Engineer: The target is DNA-binding protein from Haloarculaceae, and the binder is a nanobody, each chain numbered sequentially from its first residue.
Target sequence: MSDTRPTVLVVEDDTPLRETYARVLSQSYDVSTAATAAMAIDRLGDGTDILLLDRALPDADGEDVLREVQARNYHCYVAMVTAVEPDFEIIDMGVDDYLVKPVTTDAIRDAVERLLSLAEYDETYRELSQKRVKRNVLEQEKAPPELGESEEFRRLQADIERLEAQLEEIADKCADVERELEQ
Starting binder sequence: DVQLVESGGGLVQAGGSLRVSCAASGRTISSLSMGWFRQAPGKEREFVAAISSNNGLTYYADSVKGRFTISRDSAKNTVYLQMNSLKPEDTAVYYCAAVYLLRLRYLPDEEKYRYWGQGTQVTVSS

Co-folded model of the target and the binder:
């Protein structure tokens, strides 16, 4: 089991802001930075978990970085952090979160935690979905007394319940963070 | 499990205002992405408005932008849709929907919402 810290790439052209975000996030994560879209594309890799991306960069729009993420089939979760107000084009951009500057260092930290929670949620849900399909097959193939006596079915039910509880726990963590931000 | 109950629908004259409510139980609404969808007779259900759990960001369908406002009240665990300048074409059953976590790109995608209310009828007379 990997105990590798999550990897965050911060793409921000303002040097003091980029350095501040990197310092705050390095307390918990492996952080790389880029001041331009070209540098961001060069530093992206399979191991990048989180991308924090300014929409306006000196050499390109942040959307160009997103297109490259897609073209390379990278699986990172992306938040746009930018002074540009959101509109319906967000849907077309394919981002996972959007923060409008000015943002505090706490908000940046919380955004990364939310994206990691989304990633954990998606993986847990995928696993749960696979087990639910297996349960449905067994329920169609076996009578209730047979199911009740099966050790394998009992373990499957326990796994489903455990994964359901995990999904709620992940969501509870996000609720606590969101509540604090709203105060 | 999340339970959603809509209320506040009714008959209103064109140009009037109405607020529909969606009370949630089972979870706090700050942990939920929530949306309003509507279905007029003989039409497919369509997206109206959503509020993201991630940061409270709101999104609106073009047809309602500037007239409708989605909001939430954490103390009452309730999401609201304030509908102003109502038109006869706003007549529909309004459904509240929710999901634990949702990538921002999917806010208007009804297939991504897991929990649904039973709907509340809004009728706008000309």
């Amino acid at each position: 089991m990997s105990d590798t810290r999550p990897t965050v790439l911060v793409v921000e052209d303002d040097t003091p802001l980029r350095e501040t975000y990197a310092r705050v996030l390095s307390q918990s994560y492996d952080v790389s930075t880029a001041a331009t879209a070209a540098m961001a594309i060069d530093r992206l890799g399979d191991g990048t978990d989180i991308l924090l991306l300014d929409r306006a960069l000196p050499d390109a729009d942040g959307e160009d970085v997103l297109r490259e993420v897609q073209a390379r089939n990278y699986h990172c979760y992306v938040a746009m952090v930018t002074a540009v107000e959101p509109d319906f084009e967000i849907i077309d951009m394919g981002v996972d979160d959007y923060l409008v500057k000015p943002v505090t260092t706490d908000a940046i930290r919380d955004a990364v935690e939310r994206l990691l929670s989304l990633a954990e949620y998606d993986e847990t849900y995928r696993e749960l979905s696979q087990k639910r399909v297996k349960r449905n097959v067994l329920e169609q193939e076996k009578a209730p007394p047979e199911l009740g006596e099966s050790e394998e079915f009992r373990r499957l039910q326990a796994d489903i319940e455990r994964l359901e509880a995990q999904l709620e726990e992940i969501a509870d963590k996000c609720a606590d963070v969101e509540r604090e931000l709203e105060q | 499990d999340v339970q959603l109950v809509e209320s506040g629908g009714g008959l209103v004259q064109a140009g009037g205002s109405l607020r529909v409510s969606c009370a949630a139980s089972g979870r706090t609404i700050s942990s939920l992405s929530m949306g309003w969808f509507r279905q007029a007779p003989g039409k497919e259900r369509e997206f109206v408005a959503a509020i993201s759990s991630n940061n409270g960001l709101t999104y609106y369908a073009d047809s309602v932008k500037g007239r409708f406002t989605i909001s939430r009240d954490s103390a009452k665990n309730t999401v609201y849709l304030q509908m102003n300048s109502l038109k006869p074409e706003d007549t529909a059953v309004y459904y509240c929907a929710a999901v634990y976590l949702l990538r921002l790109r999917y806010l208007p995608d009804e297939e991504k919402y897991r929990y649904w209310g039973q709907g509340t009828q809004v009728t706008v007379s000309s």
Every structure and outcome here is computed, not measured: each effect rests on how a structure prediction model scores the interface. Take L104G first. Leu104 is in the binder's CDR3, packing on the target's Val95, Asp96 and Asp97 and pairing backbone to backbone with Asp96. What happens with glycine there?

Analyst: The variant ranks far lower, so the starting design remains the baseline. The model finds no placement for Gly104 that it trusts, leaving no new contacts to read. A likely factor is that glycine has no side chain to pack against the target's loop.

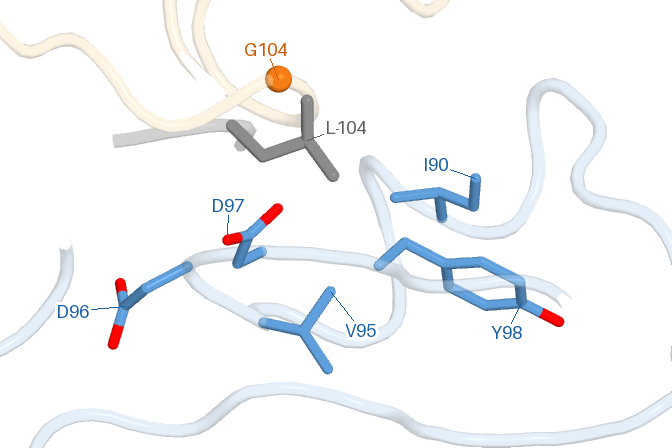
L104G laid onto the earlier design's pose, with the old side chain in gray, the new residue in orange and the target's Ile90, Val95, Asp96, Asp97 and Tyr98 in blue. In every panel, a dashed line is a polar contact in that particular model; a bond that most other predictions lack is treated as absent in the text.

Engineer: Next, R105V, one position along in CDR3. Arg105 hydrogen-bonds to the backbone of the target's Gly94 and packs on it, pairs backbone to backbone with Val95, and forms a salt bridge with Asp96. How does valine compare?

Analyst: It is predicted to be strongly damaging, and the baseline is unchanged. Val105 has no reliable modelled position. Valine is uncharged, so it cannot replace the salt bridge with the target's Asp96, which probably contributes to the loss.

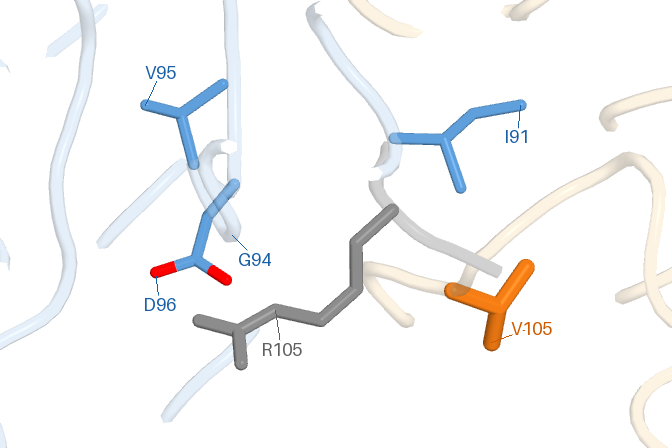
R105V laid onto the earlier design's pose, with the target's Ile91, Gly94, Val95 and Asp96.

Engineer: What about L104N? The old residue is the same Leu104, packing on the target's Val95, Asp96 and Asp97, but the replacement now has a polar side chain.

Analyst: Predicted binding is greatly reduced, and the baseline stays put. Again the model does not settle on a pose, so the contacts cannot explain the result.

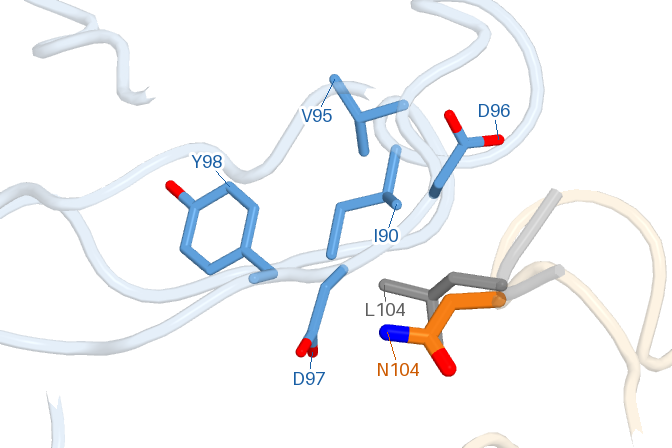
L104N laid onto the earlier design's pose, with the target's Ile90, Val95, Asp96, Asp97 and Tyr98.

Engineer: Now a variant with two CDR3 edits, L101M and K112R. Leu101 packs on the target's Leu118, Tyr121 and Cys174. Lys112 has no steady contact with the target. What does the pair do?

Analyst: Together they give a predicted gain, and this variant becomes the baseline. Met101 keeps Leu101's contacts and adds the target's Ser117, Ile170 and Ala171, while Arg112 only grazes Asp122 and Tyr125. Elsewhere, the binder's Arg103 gains packing on Asp122 and Ser31 loses its contact with Ala175. Methionine's long, flexible, greasy side chain may suit this mostly hydrophobic patch, but the pair was tested together, so neither edit can claim the gain.

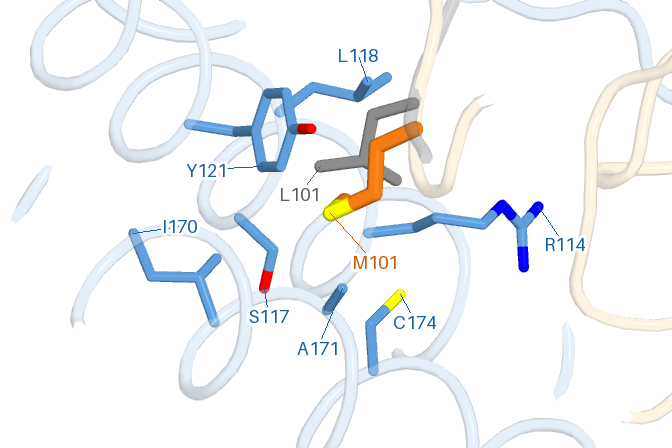
L101M, with the target's Arg114, Ser117, Leu118, Tyr121, Ile170, Ala171 and Cys174.

Engineer: On that baseline, consider R105P. Arg105 still hydrogen-bonds to the backbone of the target's Gly94, packs on it and forms a salt bridge with Asp96. Does proline hold up?

Analyst: No, there is a large predicted loss, and the baseline does not move. Pro105 cannot be placed with confidence. Like valine, proline carries no charge to offer the target's Asp96, so losing that attraction is a plausible reason for both results.

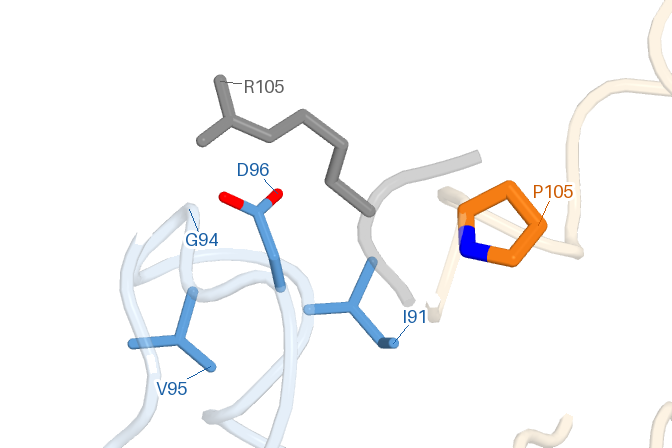
R105P laid onto the earlier design's pose, with the target's Ile91, Gly94, Val95 and Asp96.

Engineer: Try L104N again, this time with Met101 and Arg112 present. Leu104 packs on the target's Val95, Asp96 and Asp97 here too. Where does the variant rank?

Analyst: Higher than the baseline, which it replaces. Asn104 now hydrogen-bonds to the backbone of the target's Val95, something leucine's side chain cannot do, and that may help. Other contacts shift as well. The binder's Asn55 trades its hydrogen bonds to Asp97 and the Tyr98 backbone for one to the Asp96 backbone, Leu57 moves from Pro86 to Ile91, and Lys65 gains a salt bridge with Asp92. Why the same edit fails on the starting design is not clear from the contacts; the effect depends on its surroundings.

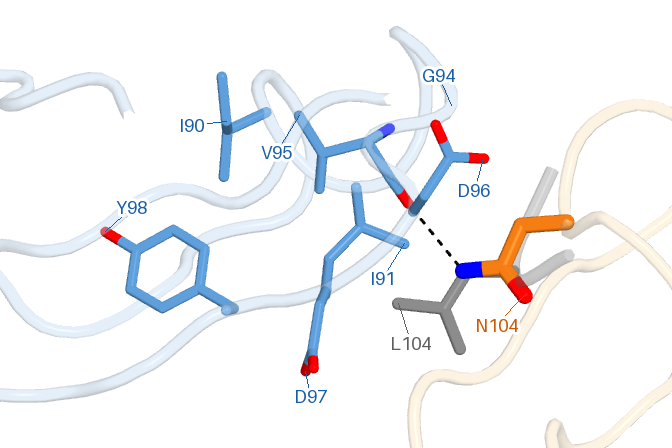
L104N, with the target's Ile90, Ile91, Gly94, Val95, Asp96, Asp97 and Tyr98.

Engineer: The next variant combines N55G in CDR2 with E111D in CDR3. Asn55 hydrogen-bonds to the backbone of the target's Asp96 and packs on Asp97. Glu111 uses its own backbone to hydrogen-bond to Tyr125. What is the result?

Analyst: The pair ranks far below the baseline, which is kept. Gly55 makes only slight contact with the target's Asp97, whereas Asp111 keeps the backbone hydrogen bond to Tyr125. Met101 also loses its packing on Ala171. Removing asparagine's polar side chain is the more visible change, but the two edits are not separated.

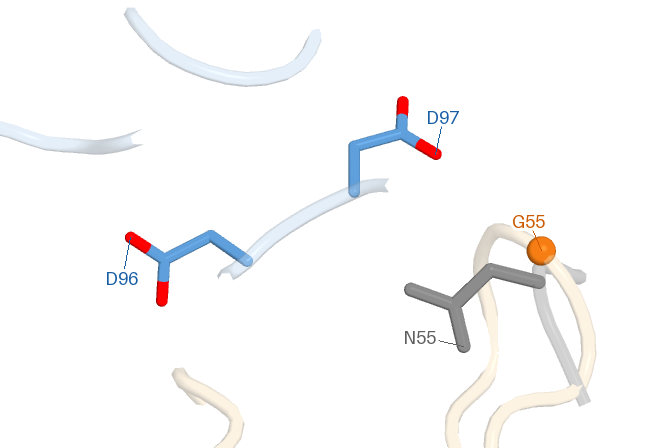
N55G, with the target's Asp96 and Asp97.

Engineer: Here N55G comes with R27T instead. Arg27, in CDR1, forms a salt bridge with the target's Asp172, and Asn55 has the contacts just described. How does this pair fare?

Analyst: It is predicted to be highly damaging, so the baseline stands. Neither new residue has a dependable position. Threonine is neutral and cannot replace the salt bridge to the target's Asp172, a likely contributor, though how the loss divides between the edits is unknown.

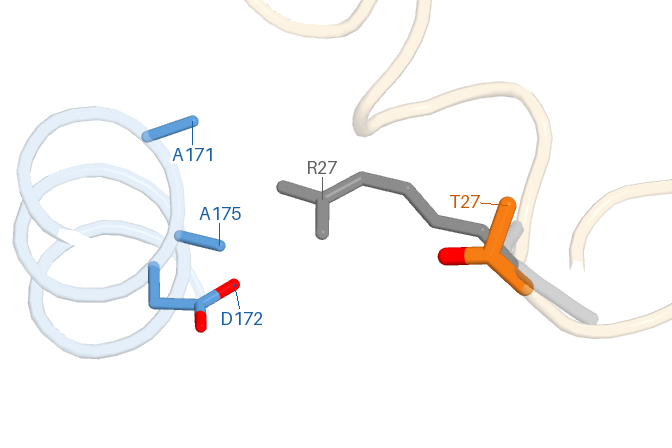
R27T laid onto the earlier design's pose, with the target's Ala171, Asp172 and Ala175.

Engineer: M101F is a single edit in CDR3. Met101 packs on the target's Ser117, Leu118, Tyr121, Ile170, Ala171 and Cys174. Is phenylalanine tolerated?

Analyst: It is not; predicted binding falls sharply and Met101 remains. The model offers no trustworthy pose for Phe101. Phenylalanine is also hydrophobic, so greasiness alone is evidently not enough. Its rigid ring may fit this site less well than methionine's flexible chain.

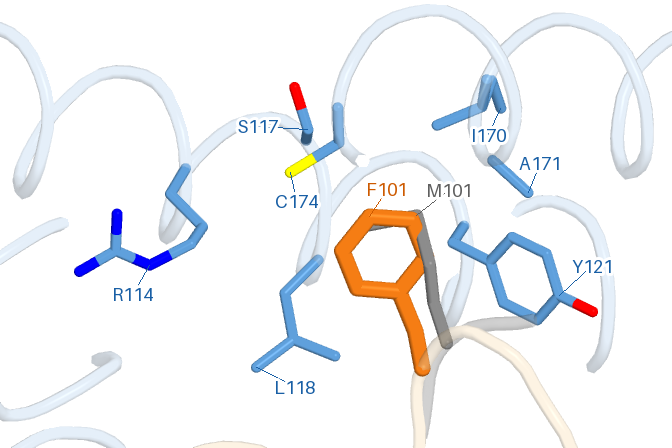
M101F, with the target's Arg114, Ser117, Leu118, Tyr121, Ile170, Ala171 and Cys174.

Engineer: Then Y106A with R112W, both in CDR3. Tyr106 has only marginal contact with the target's Asp122. Arg112 now forms a salt bridge with Asp122 and packs on Tyr125. What do the predictions say?

Analyst: They show a large loss for the pair, and the baseline is retained. Neither replacement is placed confidently. Tryptophan can stack but has no positive charge for the target's Asp122, which may matter here, though Y106A could also contribute.

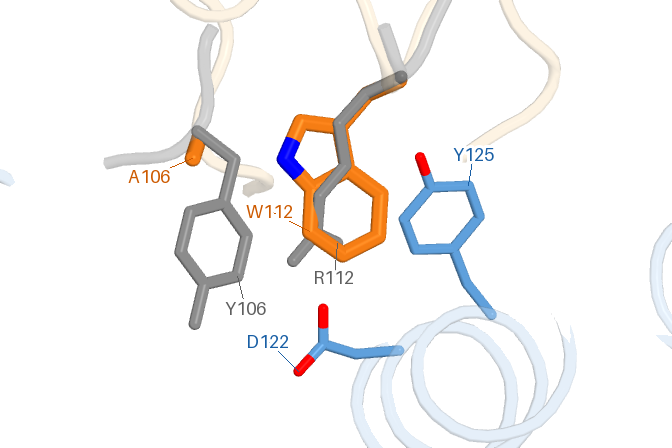
R112W and Y106A laid onto the earlier design's pose, with the target's Asp122 and Tyr125.

Engineer: Y100F removes just a hydroxyl group from CDR3. Tyr100 packs on the target's Tyr121, Glu168 and Ala171. Does that small edit register?

Analyst: Yes, the variant ranks lower, a clear drop though not among the large ones, and Tyr100 stays in the baseline. Phe100 still packs on the target's Tyr121 and Ala171 but loses Glu168. The binder's Asp1 also comes near Glu168, putting like charges together, and Leu57 loses Ile91. The hydroxyl probably helps because it gives the ring a polar edge beside acidic Glu168.

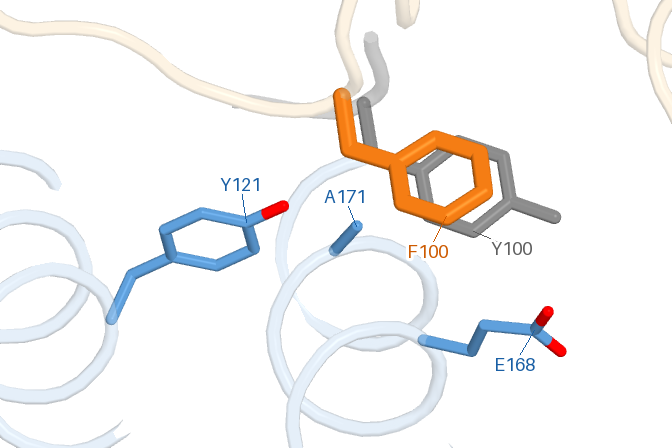
Y100F, with the target's Tyr121, Glu168 and Ala171.

Engineer: Another CDR3 pair is L102F and E111A. Leu102 makes slight contact with the target's Leu118, and Glu111's backbone hydrogen-bonds to Tyr125. What follows?

Analyst: A steep predicted loss, with no change to the baseline. Neither new residue gets a confident position. Alanine still has a backbone that could make the bond to the target's Tyr125, so the old contacts do not explain the result, nor can it be assigned to one edit.

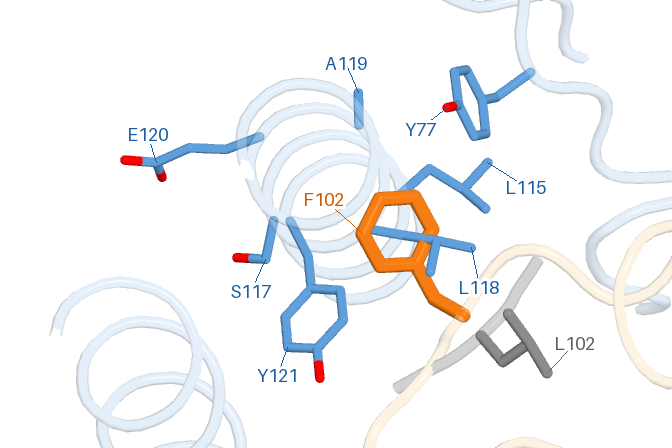
L102F laid onto the earlier design's pose, with the target's Tyr77, Leu115, Ser117, Leu118, Ala119, Glu120 and Tyr121.

Engineer: Move to CDR2 and T58W. Thr58 touches the target's Ile91 only lightly. What does tryptophan do there?

Analyst: It is predicted to be advantageous, and the variant becomes the baseline. Trp58 packs on the target's Asp87, Phe88 and Ile91. Nearby, the binder's Leu57 gains packing on Tyr98 and Tyr59 on Asp92, although Asp62 now sits close to Asp92 with the same charge. The likely benefit is a broad aromatic surface against hydrophobic Phe88 and Ile91.

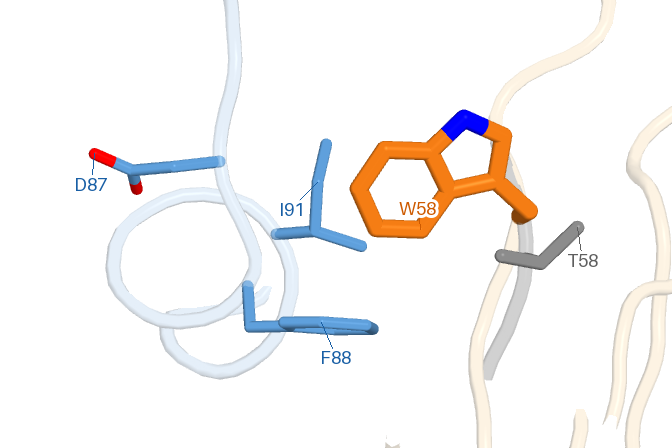
T58W, with the target's Asp87, Phe88 and Ile91.

Engineer: Beside it in CDR2, L57R is paired with L102I in CDR3. Leu57 packs on the target's Ile91, Asp97 and Tyr98, while Leu102 has only a light touch on Leu118. How does the pair rank?

Analyst: Much lower, so both leucines stay. The model cannot fix either new side chain in place. Arginine might have been expected to favor the target's Asp97, but it gives up a greasy side chain next to Ile91 and Tyr98. That may outweigh the charge, with the caveat that L102I changed too.

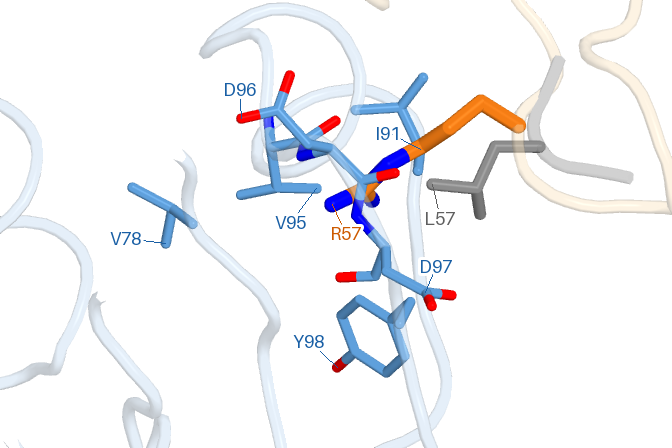
L57R laid onto the earlier design's pose, with the target's Val78, Ile91, Val95, Asp96, Asp97 and Tyr98.

Engineer: R27L tests CDR1 by itself. Arg27 hydrogen-bonds to the backbone of the target's Ala171 and forms a salt bridge with Asp172. What does leucine cost or bring?

Analyst: Its cost is a severe predicted loss, and Arg27 is kept. Leu27 has no lasting contact with the target. In CDR2, Leu57 swaps Ile91 and Asp97 for Ile90, and Trp58 loses Ile91. Leucine cannot make the charged and polar contacts that arginine makes, which is probably central to the drop.

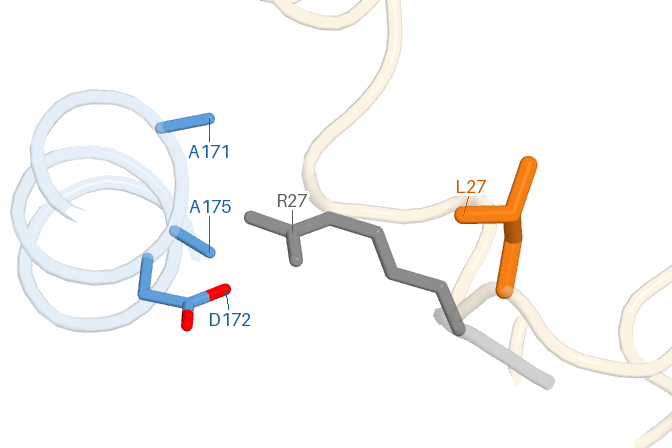
R27L, with the target's Ala171, Asp172 and Ala175.

Engineer: N55V comes with L102M. Asn55 hydrogen-bonds to the target's Asp97 and packs on it; Leu102 lightly touches Leu118. Is the pair tolerated?

Analyst: The predictions put it far below the baseline, which holds. Val55 still packs on the target's Asp97 but makes no hydrogen bond, and Met102 touches Leu118 as lightly as before. Leu57 and Trp58 both lose Ile91, and Tyr59 loses Asp92. Valine's nonpolar side chain is a poor partner for an aspartate, a reasonable but unisolated explanation.

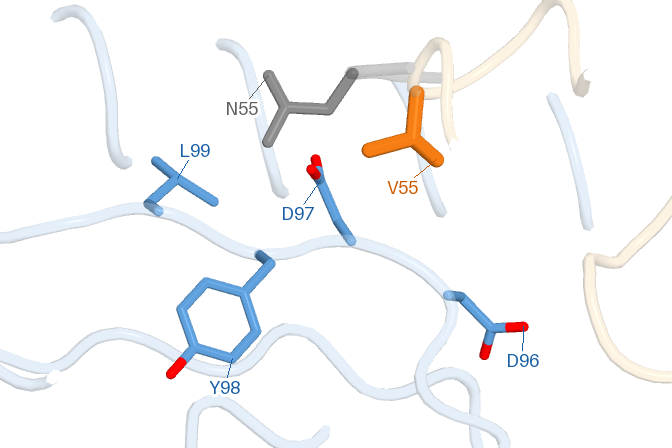
N55V, with the target's Asp96, Asp97, Tyr98 and Leu99.

Engineer: Consider Y100I with L102T. Tyr100 packs on the target's Tyr121, Glu168 and Ala171, and Leu102 has its slight contact with Leu118. What is the outcome?

Analyst: Predicted binding is heavily reduced, and the baseline is not replaced. Ile100 only brushes the target's Ala171, while Thr102 lightly touches Leu118 and Asp122. The binder's Asn104 gains contacts with Asp96 and Tyr59 a hydrogen bond to the Val95 backbone, but Tyr59 loses Asp92 and Arg112 loses Tyr125. Isoleucine lacks both the aromatic ring and the hydroxyl of tyrosine, a probable factor, though L102T is not ruled out.

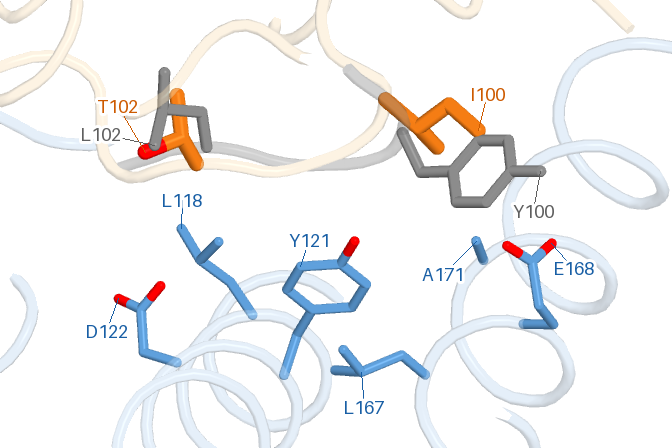
Y100I and L102T, with the target's Leu118, Tyr121, Asp122, Leu167, Glu168 and Ala171.

Engineer: Which design does that leave as the best, and how far is it from the start?

Analyst: The best is the T58W variant, which also carries L101M, L104N and K112R. It ranks far higher than the starting design.
Final binder sequence: DVQLVESGGGLVQAGGSLRVSCAASGRTISSLSMGWFRQAPGKEREFVAAISSNNGLWYYADSVKGRFTISRDSAKNTVYLQMNSLKPEDTAVYYCAAVYMLRNRYLPDEERYRYWGQGTQVTVSS

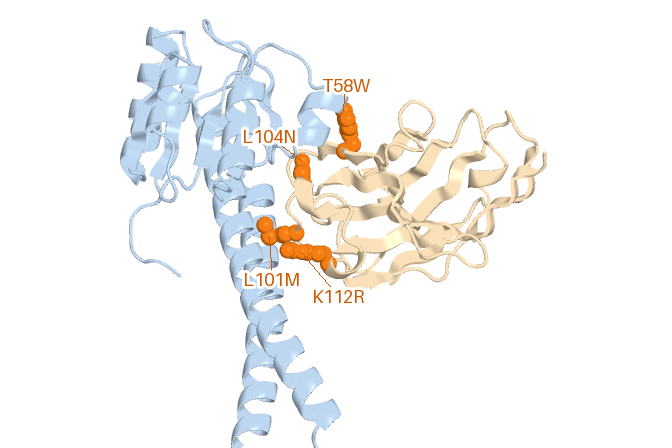
The whole final complex, with the target in pale blue, the binder in pale orange and the side chains that differ from the start as orange spheres.

Engineer: What does this target want from a binder?

Analyst: The predictions favor matching three kinds of surface. The first is acidic. Arg27 faces the target's Asp172, and losing it alone is very costly. Arg112 faces Asp122, though its edits always came with others. Arg103 and Lys65 form salt bridges with Asp96 and Asp92 but were never varied. Arg105 could not be replaced by valine or proline in the earlier baselines, yet it is not among the final design's main contacts, so its role is less certain.

The second is greasy. Trp58 on Phe88 and Ile91 is the clearest single gain. Position 101 favors flexible methionine over phenylalanine, while its advantage over leucine was seen only alongside K112R. Leucine looks suitable at 57, but arginine was tried there only with a second edit.

The third is polar or mixed. Tyr100 needs its ring and, by the Y100F result, its hydroxyl. Asn55 appears to matter beside Asp97, although glycine and valine were tested only in pairs. Asn104 helps by reaching the Val95 backbone, but only once Met101 and Arg112 are in place.

So avoid neutral replacements for arginines that face aspartates, added negative charge near the target's acidic residues, and small or nonpolar side chains where a polar one is bonding. Leave Leu102 as an open question: every edit there ranked far lower, but always with a partner. And retest an edit when its surroundings change, because L104N reversed its predicted effect.